# Design review of a minibinder against bacterial flavodoxin

The target is bacterial flavodoxin: MKKELLIVAHAPSDNTAALSRAAFDAANNYAPDDLMVRLLSPFDVQAKDVIKADGVIIGTTENIGYMAGATKDMFDRCYNNWIDICAGKSVGVYIRAGLDGTATTHALNSILTGLRWRMMAPPLVLHGTWNPAFIDDVAELSLGMAAGMDAGIF

The starting binder is: GRRRGRGRSPEDIEEEIEDLEEQIAFLKRKIPEVKEKIEALEEEIENGNNSPKKKRFLKALKKALQMMKDYYVELKKELKEAKEELKRAKR

The two are predicted to dock like this:
Amino acid sequence: MKKELLIVAHAPSDNTAALSRAAFDAANNYAPDDLMVRLLSPFDVQAKDVIKADGVIIGTTENIGYMAGATKDMFDRCYNNWIDICAGKSVGVYIRAGLDGTATTHALNSILTGLRWRMMAPPLVLHGTWNPAFIDDVAELSLGMAAGMDAGIF
Amino acid sequence: GRRRGRGRSPEDIEEEIEDLEEQIAFLKRKIPEVKEKIEALEEEIENGNNSPKKKRFLKALKKALQMMKDYYVELKKELKEAKEELKRAKR
């Protein structure tokens, strides 16, 4: 059975939509026969979506010193369903932040630690003025997740 | 980013230490597995069993390995700092 990578991306602008598209395309084009890739807004995520997934990417914006409300809403709705069932889930994170992303990183690390999800790298923080290179950075994160999952390591 | 302000309770610091140890243990187990896969792919490529897809896979795994190694070093540093903070909190 194919492994499943679930990308949960809050993408309220054209620029953040380019990030979520890059995450999806990088993983999906890499190993279409070996990996199933799904892309959802956090508003559309139900607890079962993460339970079914073998790996997860969470893409969020930083809004007013914290993760986007849509992203936090997902965790508020689903955290109790995941906390004991999804321990050990592999996760990658990217954050689009107008400033340095520190508060959002801290908040996400706290939630993910409580869920006992495991990261191969710190959250990818894309801060400051929009840079088209952010698209390549997100694609690279997603490709690394996909490769590790395809290799059977995650 | 960890939250650091005035002294935290020993219980809060101990929880952080446990979380860091679990994440470090995960990386410690997985880094050798990634290295082993990389070595196997390199041997296949050297023996002529190569393709553009296999070369891209190898490149992606090498980047993943480097990110994991860098994160492991970072987390070991954070663990050392948390253990020193715990010593101060218990005095």

All structures and outcomes described here come from computation, and none has been measured in the laboratory.

Design 1. Ala60Tyr and Met68Arg both change the binder's second helix, where Ala60 rests against target Leu143 and Met68 against target Met120 and Phe154. The design ranks far worse than the start. No reliable binding arrangement emerges. Tyrosine may be too large for its space, or arginine may put a charge into a nonpolar patch, but the two effects cannot be separated.

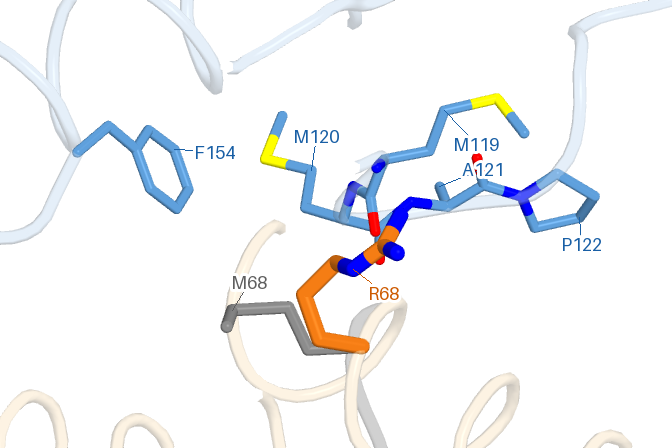
Met68Arg laid onto the earlier pose, with the old side chain gray, the new one orange and target residues, including Met120 and Phe154, blue. These views use one predicted model apiece and draw its polar contacts as dashes; some don't hold up in repeat predictions, and the text doesn't count them.

Design 2. Phe26Leu, in the first helix of the starting binder, replaces a ring that lies against target Arg118. The predicted effect is strongly negative. The binder cannot be placed with confidence, which suggests that the smaller leucine is a poor substitute for a flat aromatic face beside the arginine.

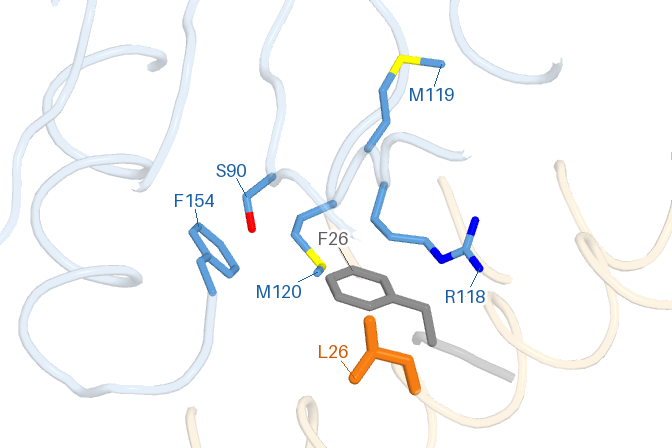
Phe26Leu beside target Arg118, Met119 and Met120.

Design 3. Lys63Ile, in the second helix, replaces a lysine that leans on target Glu140 and forms a salt bridge with it. The modelled interface improves, making this the best design so far. Ile63 touches target Glu140 and Leu143, while binder Ala60, Ala64 and Met67 gain contacts with target Tyr30, Gly144 and Leu141, respectively. Closer nonpolar packing probably outweighs the loss of the salt bridge and of some first-helix contacts with target Ile153.

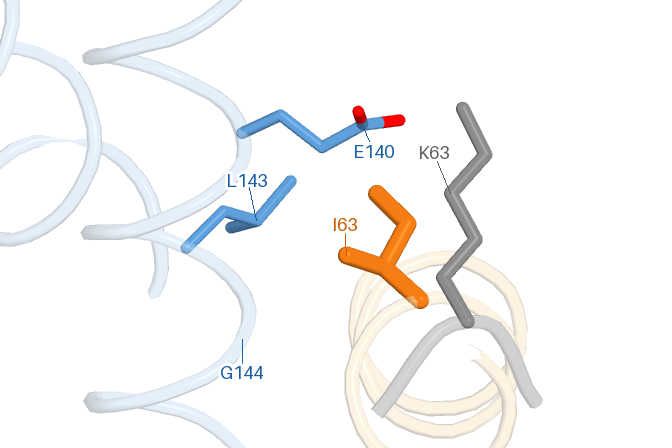
Lys63Ile with target Glu140, Leu143 and Gly144.

Design 4. Ile63Tyr puts an aromatic ring in place of the isoleucine that meets target Glu140 and Leu143. It ranks far worse, so isoleucine stays. Tyr63 finds no lasting partner, and binder Met67 parts from target Gly144. The long, rigid side chain apparently cannot settle where the compact one fits.

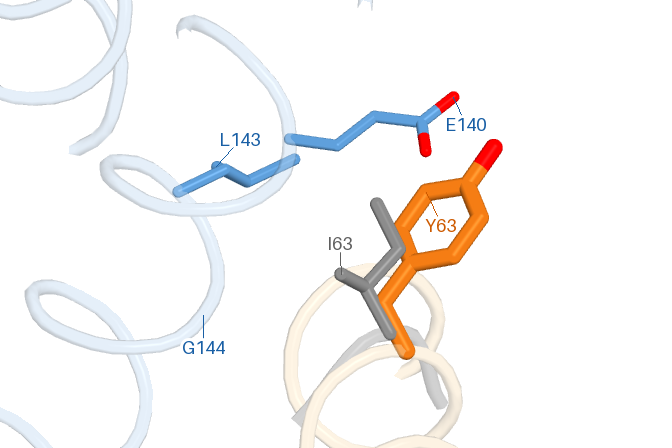
Ile63Tyr with target Glu140, Leu143 and Gly144.

Design 5. Arg29Glu changes a first-helix residue with no stable target contact, and Met68Leu changes one that now touches target Phe154. The predicted effect is positive, and both replacements are carried forward. Leu68 meets target Met120 as well as Phe154, and binder Met67 reaches target Met145. Since Glu29 stays out of the interface, a better fit by leucine is the likelier explanation, although neither replacement is tested alone.

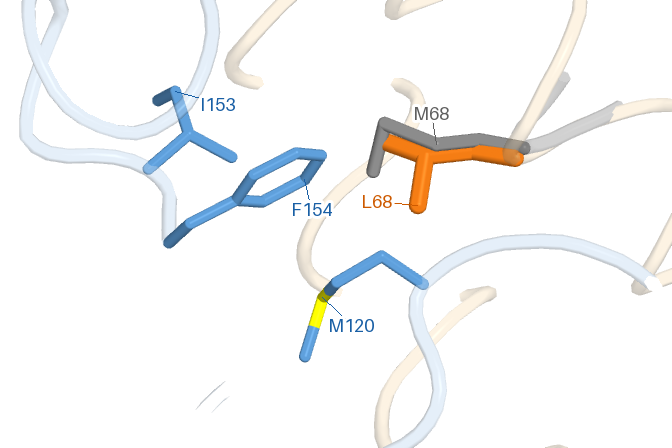
Met68Leu near target Met120, Ile153 and Phe154.

Design 6. Arg56Gln removes the charge from a second-helix residue that only grazes target Tyr30. The ranking is essentially unchanged, and Arg56 is retained. Gln56 lies more fully against that tyrosine, and binder Lys37 gains a hydrogen bond to the backbone of target Ala151. These extra contacts bring no evident advantage.

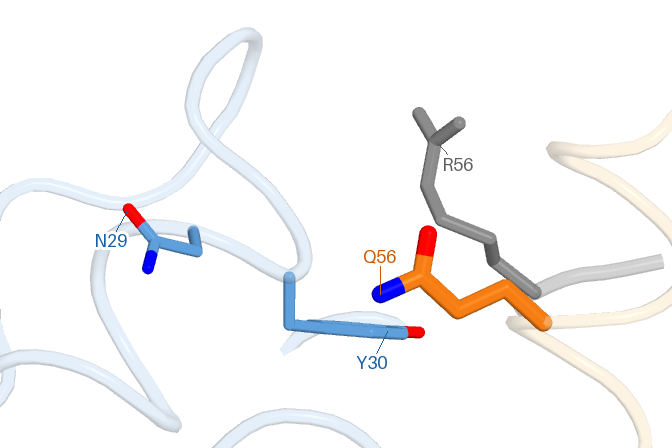
Arg56Gln beside target Asn29 and Tyr30.

Design 7. Met67Val shortens a second-helix side chain that sits among target Ala121, Leu141, Gly144 and Met145. The modelled interface deteriorates sharply, and methionine is kept. The variant has no dependable placement on the target. Valine, short and branched near the backbone, probably cannot fill the nonpolar recess that the flexible methionine reaches into.

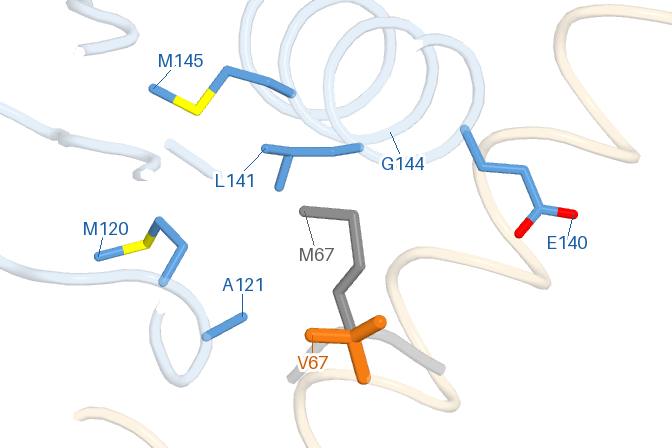
Met67Val among target Ala121, Leu141, Gly144 and Met145.

Design 8. Lys30Arg and Glu33Arg alter the binder's first helix, where Lys30 rests on target Ile153 and Glu33 just brushes it. The design ranks about level with the best design so far, and neither replacement is adopted. Both arginines contact Ile153, and Arg30 hydrogen bonds to its backbone. Losses elsewhere, including the salt bridge from binder Lys53 to target Asp34, may cancel these gains.

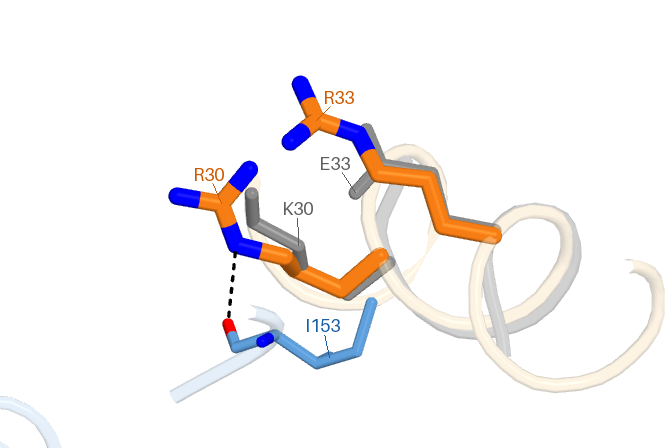
Lys30Arg and Glu33Arg around target Ile153.

Design 9. Arg56Leu replaces the arginine that skims target Tyr30, while Ile63Lys replaces the isoleucine against target Glu140, Leu143 and Gly144. The pair has a large negative predicted effect and is dropped. Leu56 sits against Tyr30, and Lys63 recovers its salt bridge to Glu140 but does not touch Leu143. This agrees with design 3 in suggesting that nonpolar fit matters more than charge pairing at position 63, though Leu56 may share the blame.

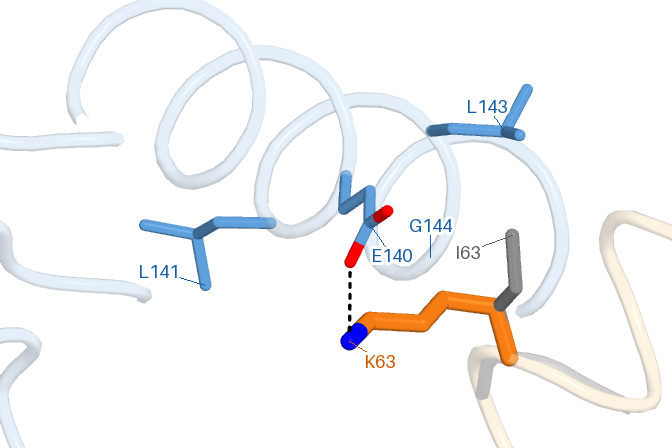
Ile63Lys with target Glu140, Leu141, Leu143 and Gly144.

Design 10. Arg3Leu changes a binder loop residue in faint contact with target His106, and Leu68Ala trims the side chain lying on target Met120 and Phe154. The result ranks far worse and is set aside. The binder shifts: Ala68 touches target Ile153, Leu3 grazes target Ser110 and Thr113, and binder Gln23 loses its hydrogen bond to the backbone of target Met119. Lost hydrophobic bulk at position 68 is a plausible cause, but it is not isolated.

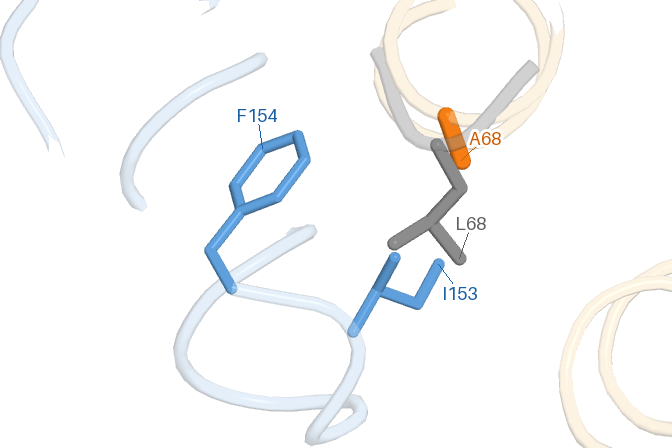
Leu68Ala near target Ile153 and Phe154, with the old binder laid onto the new pose.

Design 11. Glu22Met replaces a first-helix residue now only lightly touching target Arg118, and Ala60Lys replaces the alanine against target Tyr30 and Leu143. The modelled interface deteriorates greatly, and neither is kept. Met22 makes no lasting contact. Lys60 holds Tyr30 but loses Leu143, and binder Ile63 comes away from target Glu140, Leu143 and Gly144. The long lysine may lift this part of the helix, although Met22 could also contribute.

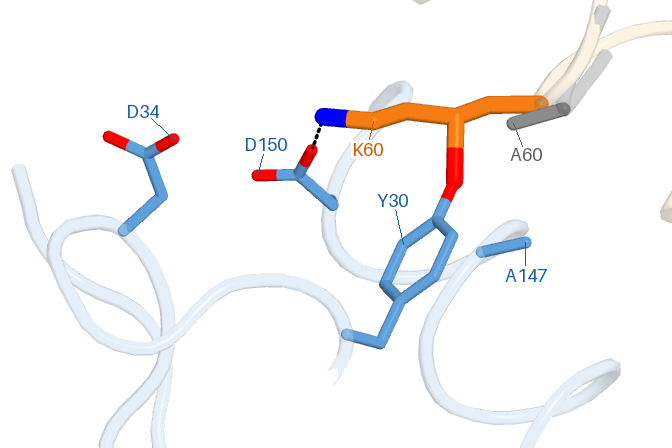
Ala60Lys near target Tyr30, Asp34, Ala147 and Asp150, with the old binder laid onto the new pose.

Design 12. Lys37Asp reverses the charge of a first-helix residue lying along target Ala151 and Ile153, and Arg56His changes the arginine at the edge of target Tyr30. This design ranks worse and is not carried forward. His56 reaches target Leu143, but Asp37 has no stable partner, and binder Lys53 loses its salt bridge to target Asp34. Part of the cost may be that aspartate lacks lysine's long hydrocarbon stem.

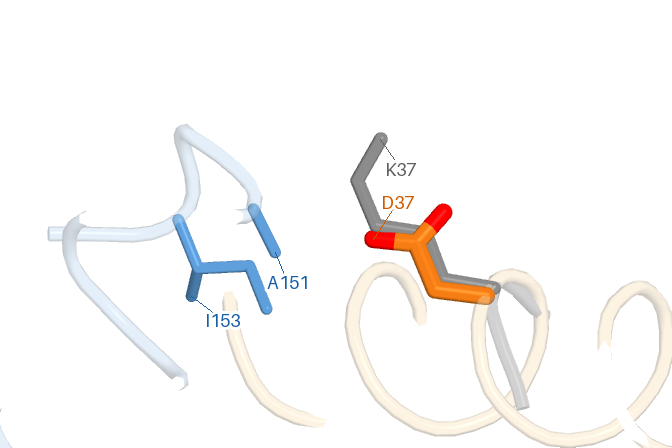
Lys37Asp beside target Ala151 and Ile153.

Design 13. Ala64Arg lengthens a second-helix residue that sits directly against target Gly144. The predicted effect is severely negative, so alanine remains. No trustworthy complex is obtained. Glycine has no side chain and lets helices approach closely, which probably leaves room for a methyl group but not for a large charged residue.

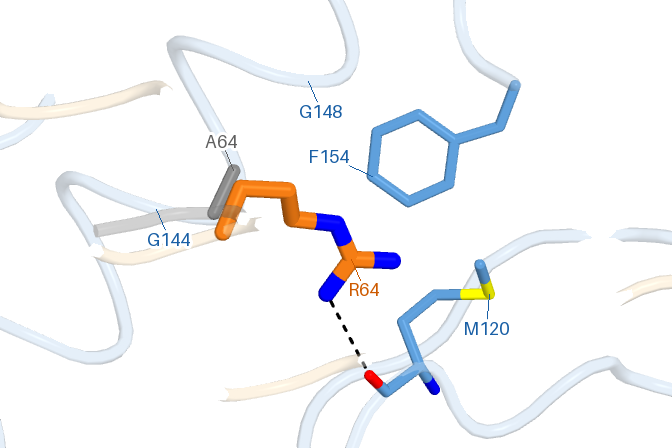
Ala64Arg with target Met120, Gly144, Gly148 and Phe154.

Design 14. Gln23Trp replaces the first-helix glutamine that hydrogen bonds to the backbone of target Met119. The modelled interface deteriorates, and glutamine stays. Trp23 lies against target Arg118 and Met120, but the hydrogen bond is gone and binder Phe26 loses contact with Met120. The added surface seems not to repay the loss of a well-placed polar interaction.

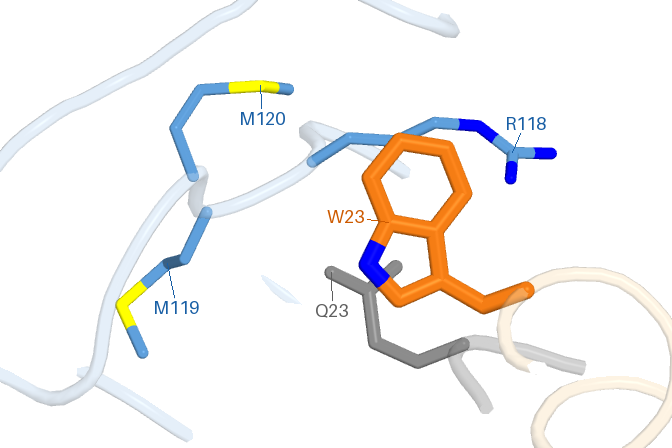
Gln23Trp beside target Arg118, Met119 and Met120.

Design 15. Lys53Arg keeps the positive charge of a second-helix residue that forms a salt bridge with target Asp34. It ranks better and becomes the best design so far. Arg53 pairs with both target Asp34 and Asp150 and hydrogen bonds to target Tyr30. The likely reason is that arginine's broad guanidinium group can span partners that lysine's single amino group does not.

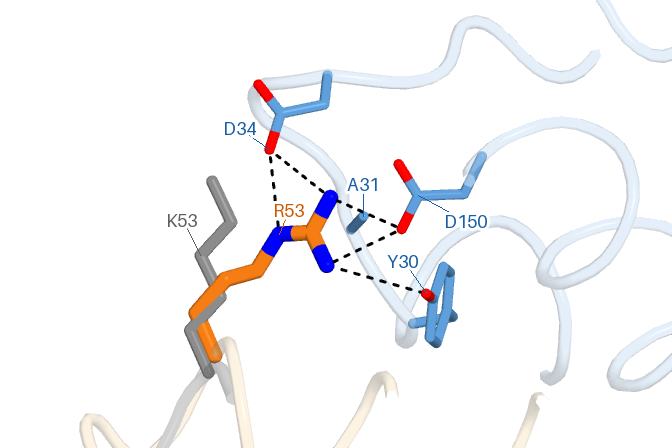
Lys53Arg among target Tyr30, Ala31, Asp34 and Asp150.

Design 16. Glu33Gln neutralizes a first-helix residue that now rests on target Ile153. The predicted effect is negligible, and glutamate is retained. Gln33 makes the same contact. Together with design 8, this suggests that charge matters little at this position.

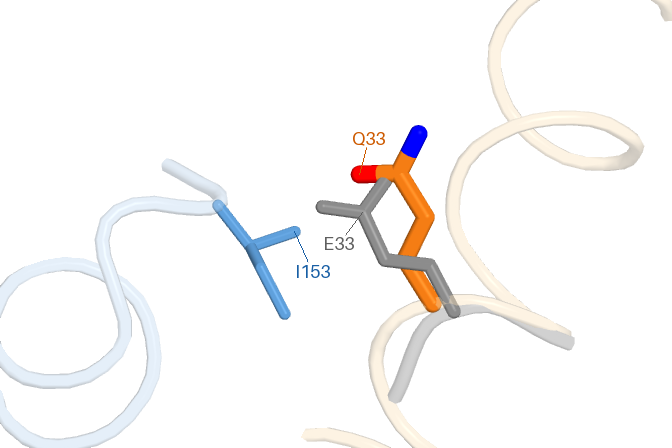
Glu33Gln beside target Ile153.

Design 17. Glu22Asp shortens the acid in marginal contact with target Arg118, and Leu27Ile reshapes a first-helix residue that currently has no consistent partner. The modelled interface improves, and both replacements are kept. Asp22 forms a salt bridge with Arg118, Ile27 brushes target Met119 and Met120, and binder Lys30 regains a hydrogen bond to the backbone of target Ile153. A better-placed carboxylate, a subtly reseated helix or both could explain the gain.

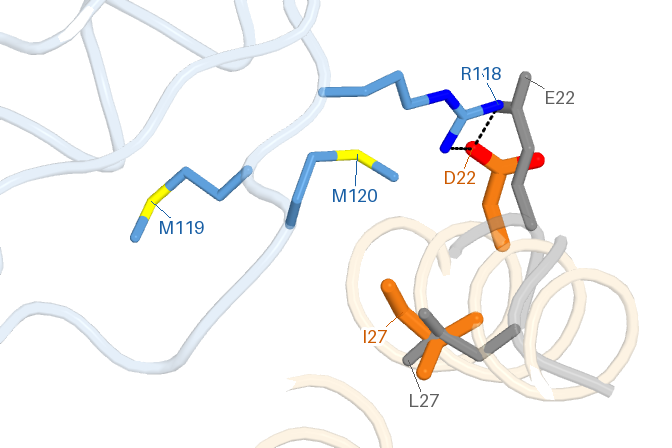
Glu22Asp and Leu27Ile with target Arg118, Met119 and Met120.

Design 18. Leu61Ala cuts back a second-helix side chain that covers target Ala147 and Ala151. The design ranks far worse, so leucine stays. Ala61 makes no sustained contact, and binder Arg53 loses its links to target Tyr30 and Asp150. Leucine probably fills the space over the small target residues and helps hold the neighboring polar network in position.

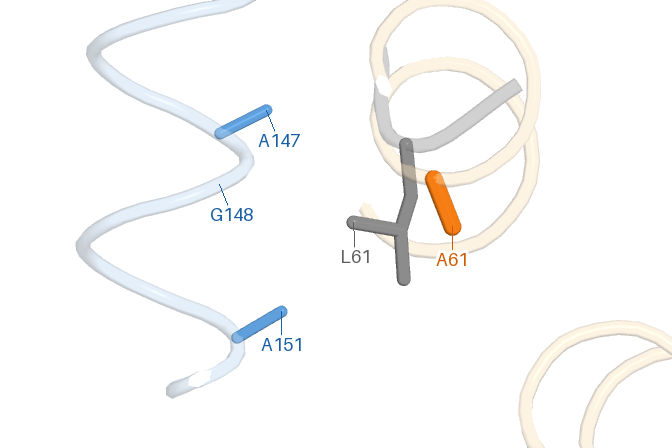
Leu61Ala facing target Ala147, Gly148 and Ala151.

The best design overall is design 17, which carries Glu22Asp, Leu27Ile, Arg29Glu, Lys53Arg, Lys63Ile and Met68Leu. It ranks far better than the start, and its interface is predicted with confidence.

Its sequence is: GRRRGRGRSPEDIEEEIEDLEDQIAFIKEKIPEVKEKIEALEEEIENGNNSPRKKRFLKALKIALQMLKDYYVELKKELKEAKEELKRAKR

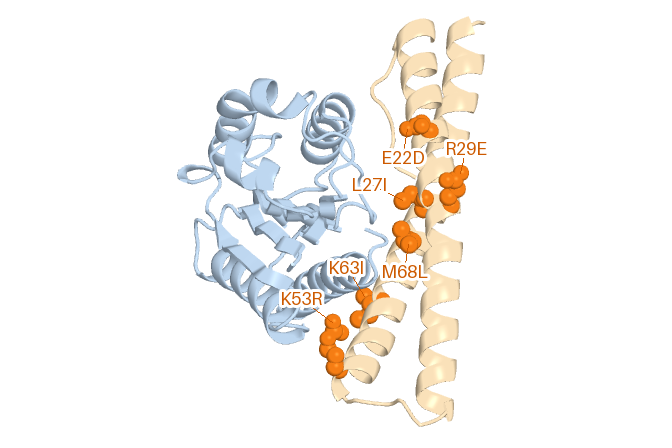
The final complex, with the target pale blue, the binder pale orange and the side chains that differ from the start as orange spheres.

The predictions favor a binder whose second helix presents a closely fitted nonpolar face to the target helix from Glu140 to Ala151 and to nearby target Met120 and Phe154. On the binder, that means leucine at 61, isoleucine at 63, a small alanine at 64 and a long, flexible methionine at 67. Alanine at 60 and leucine at 68 also appear suitable, though their evidence comes from paired replacements.

Around this core, the predictions favor an aromatic ring at binder position 26 against target Arg118, glutamine at 23 bonded to the backbone of target Met119, and arginine at 53 linking target Asp34, Asp150 and Tyr30. Binder Asp22 and Ile27 are favored as a pair, while positions 33 and 56 each tolerate glutamine.

The changes to avoid, according to the models, are shrinking binder residues 26, 61 or 67, putting arginine at 64, using lysine or tyrosine at 63, and trading the hydrogen bond at 23 for bulk. Large residues at 60, alanine or arginine at 68 and aspartate at 37 are also suspect, with less certainty.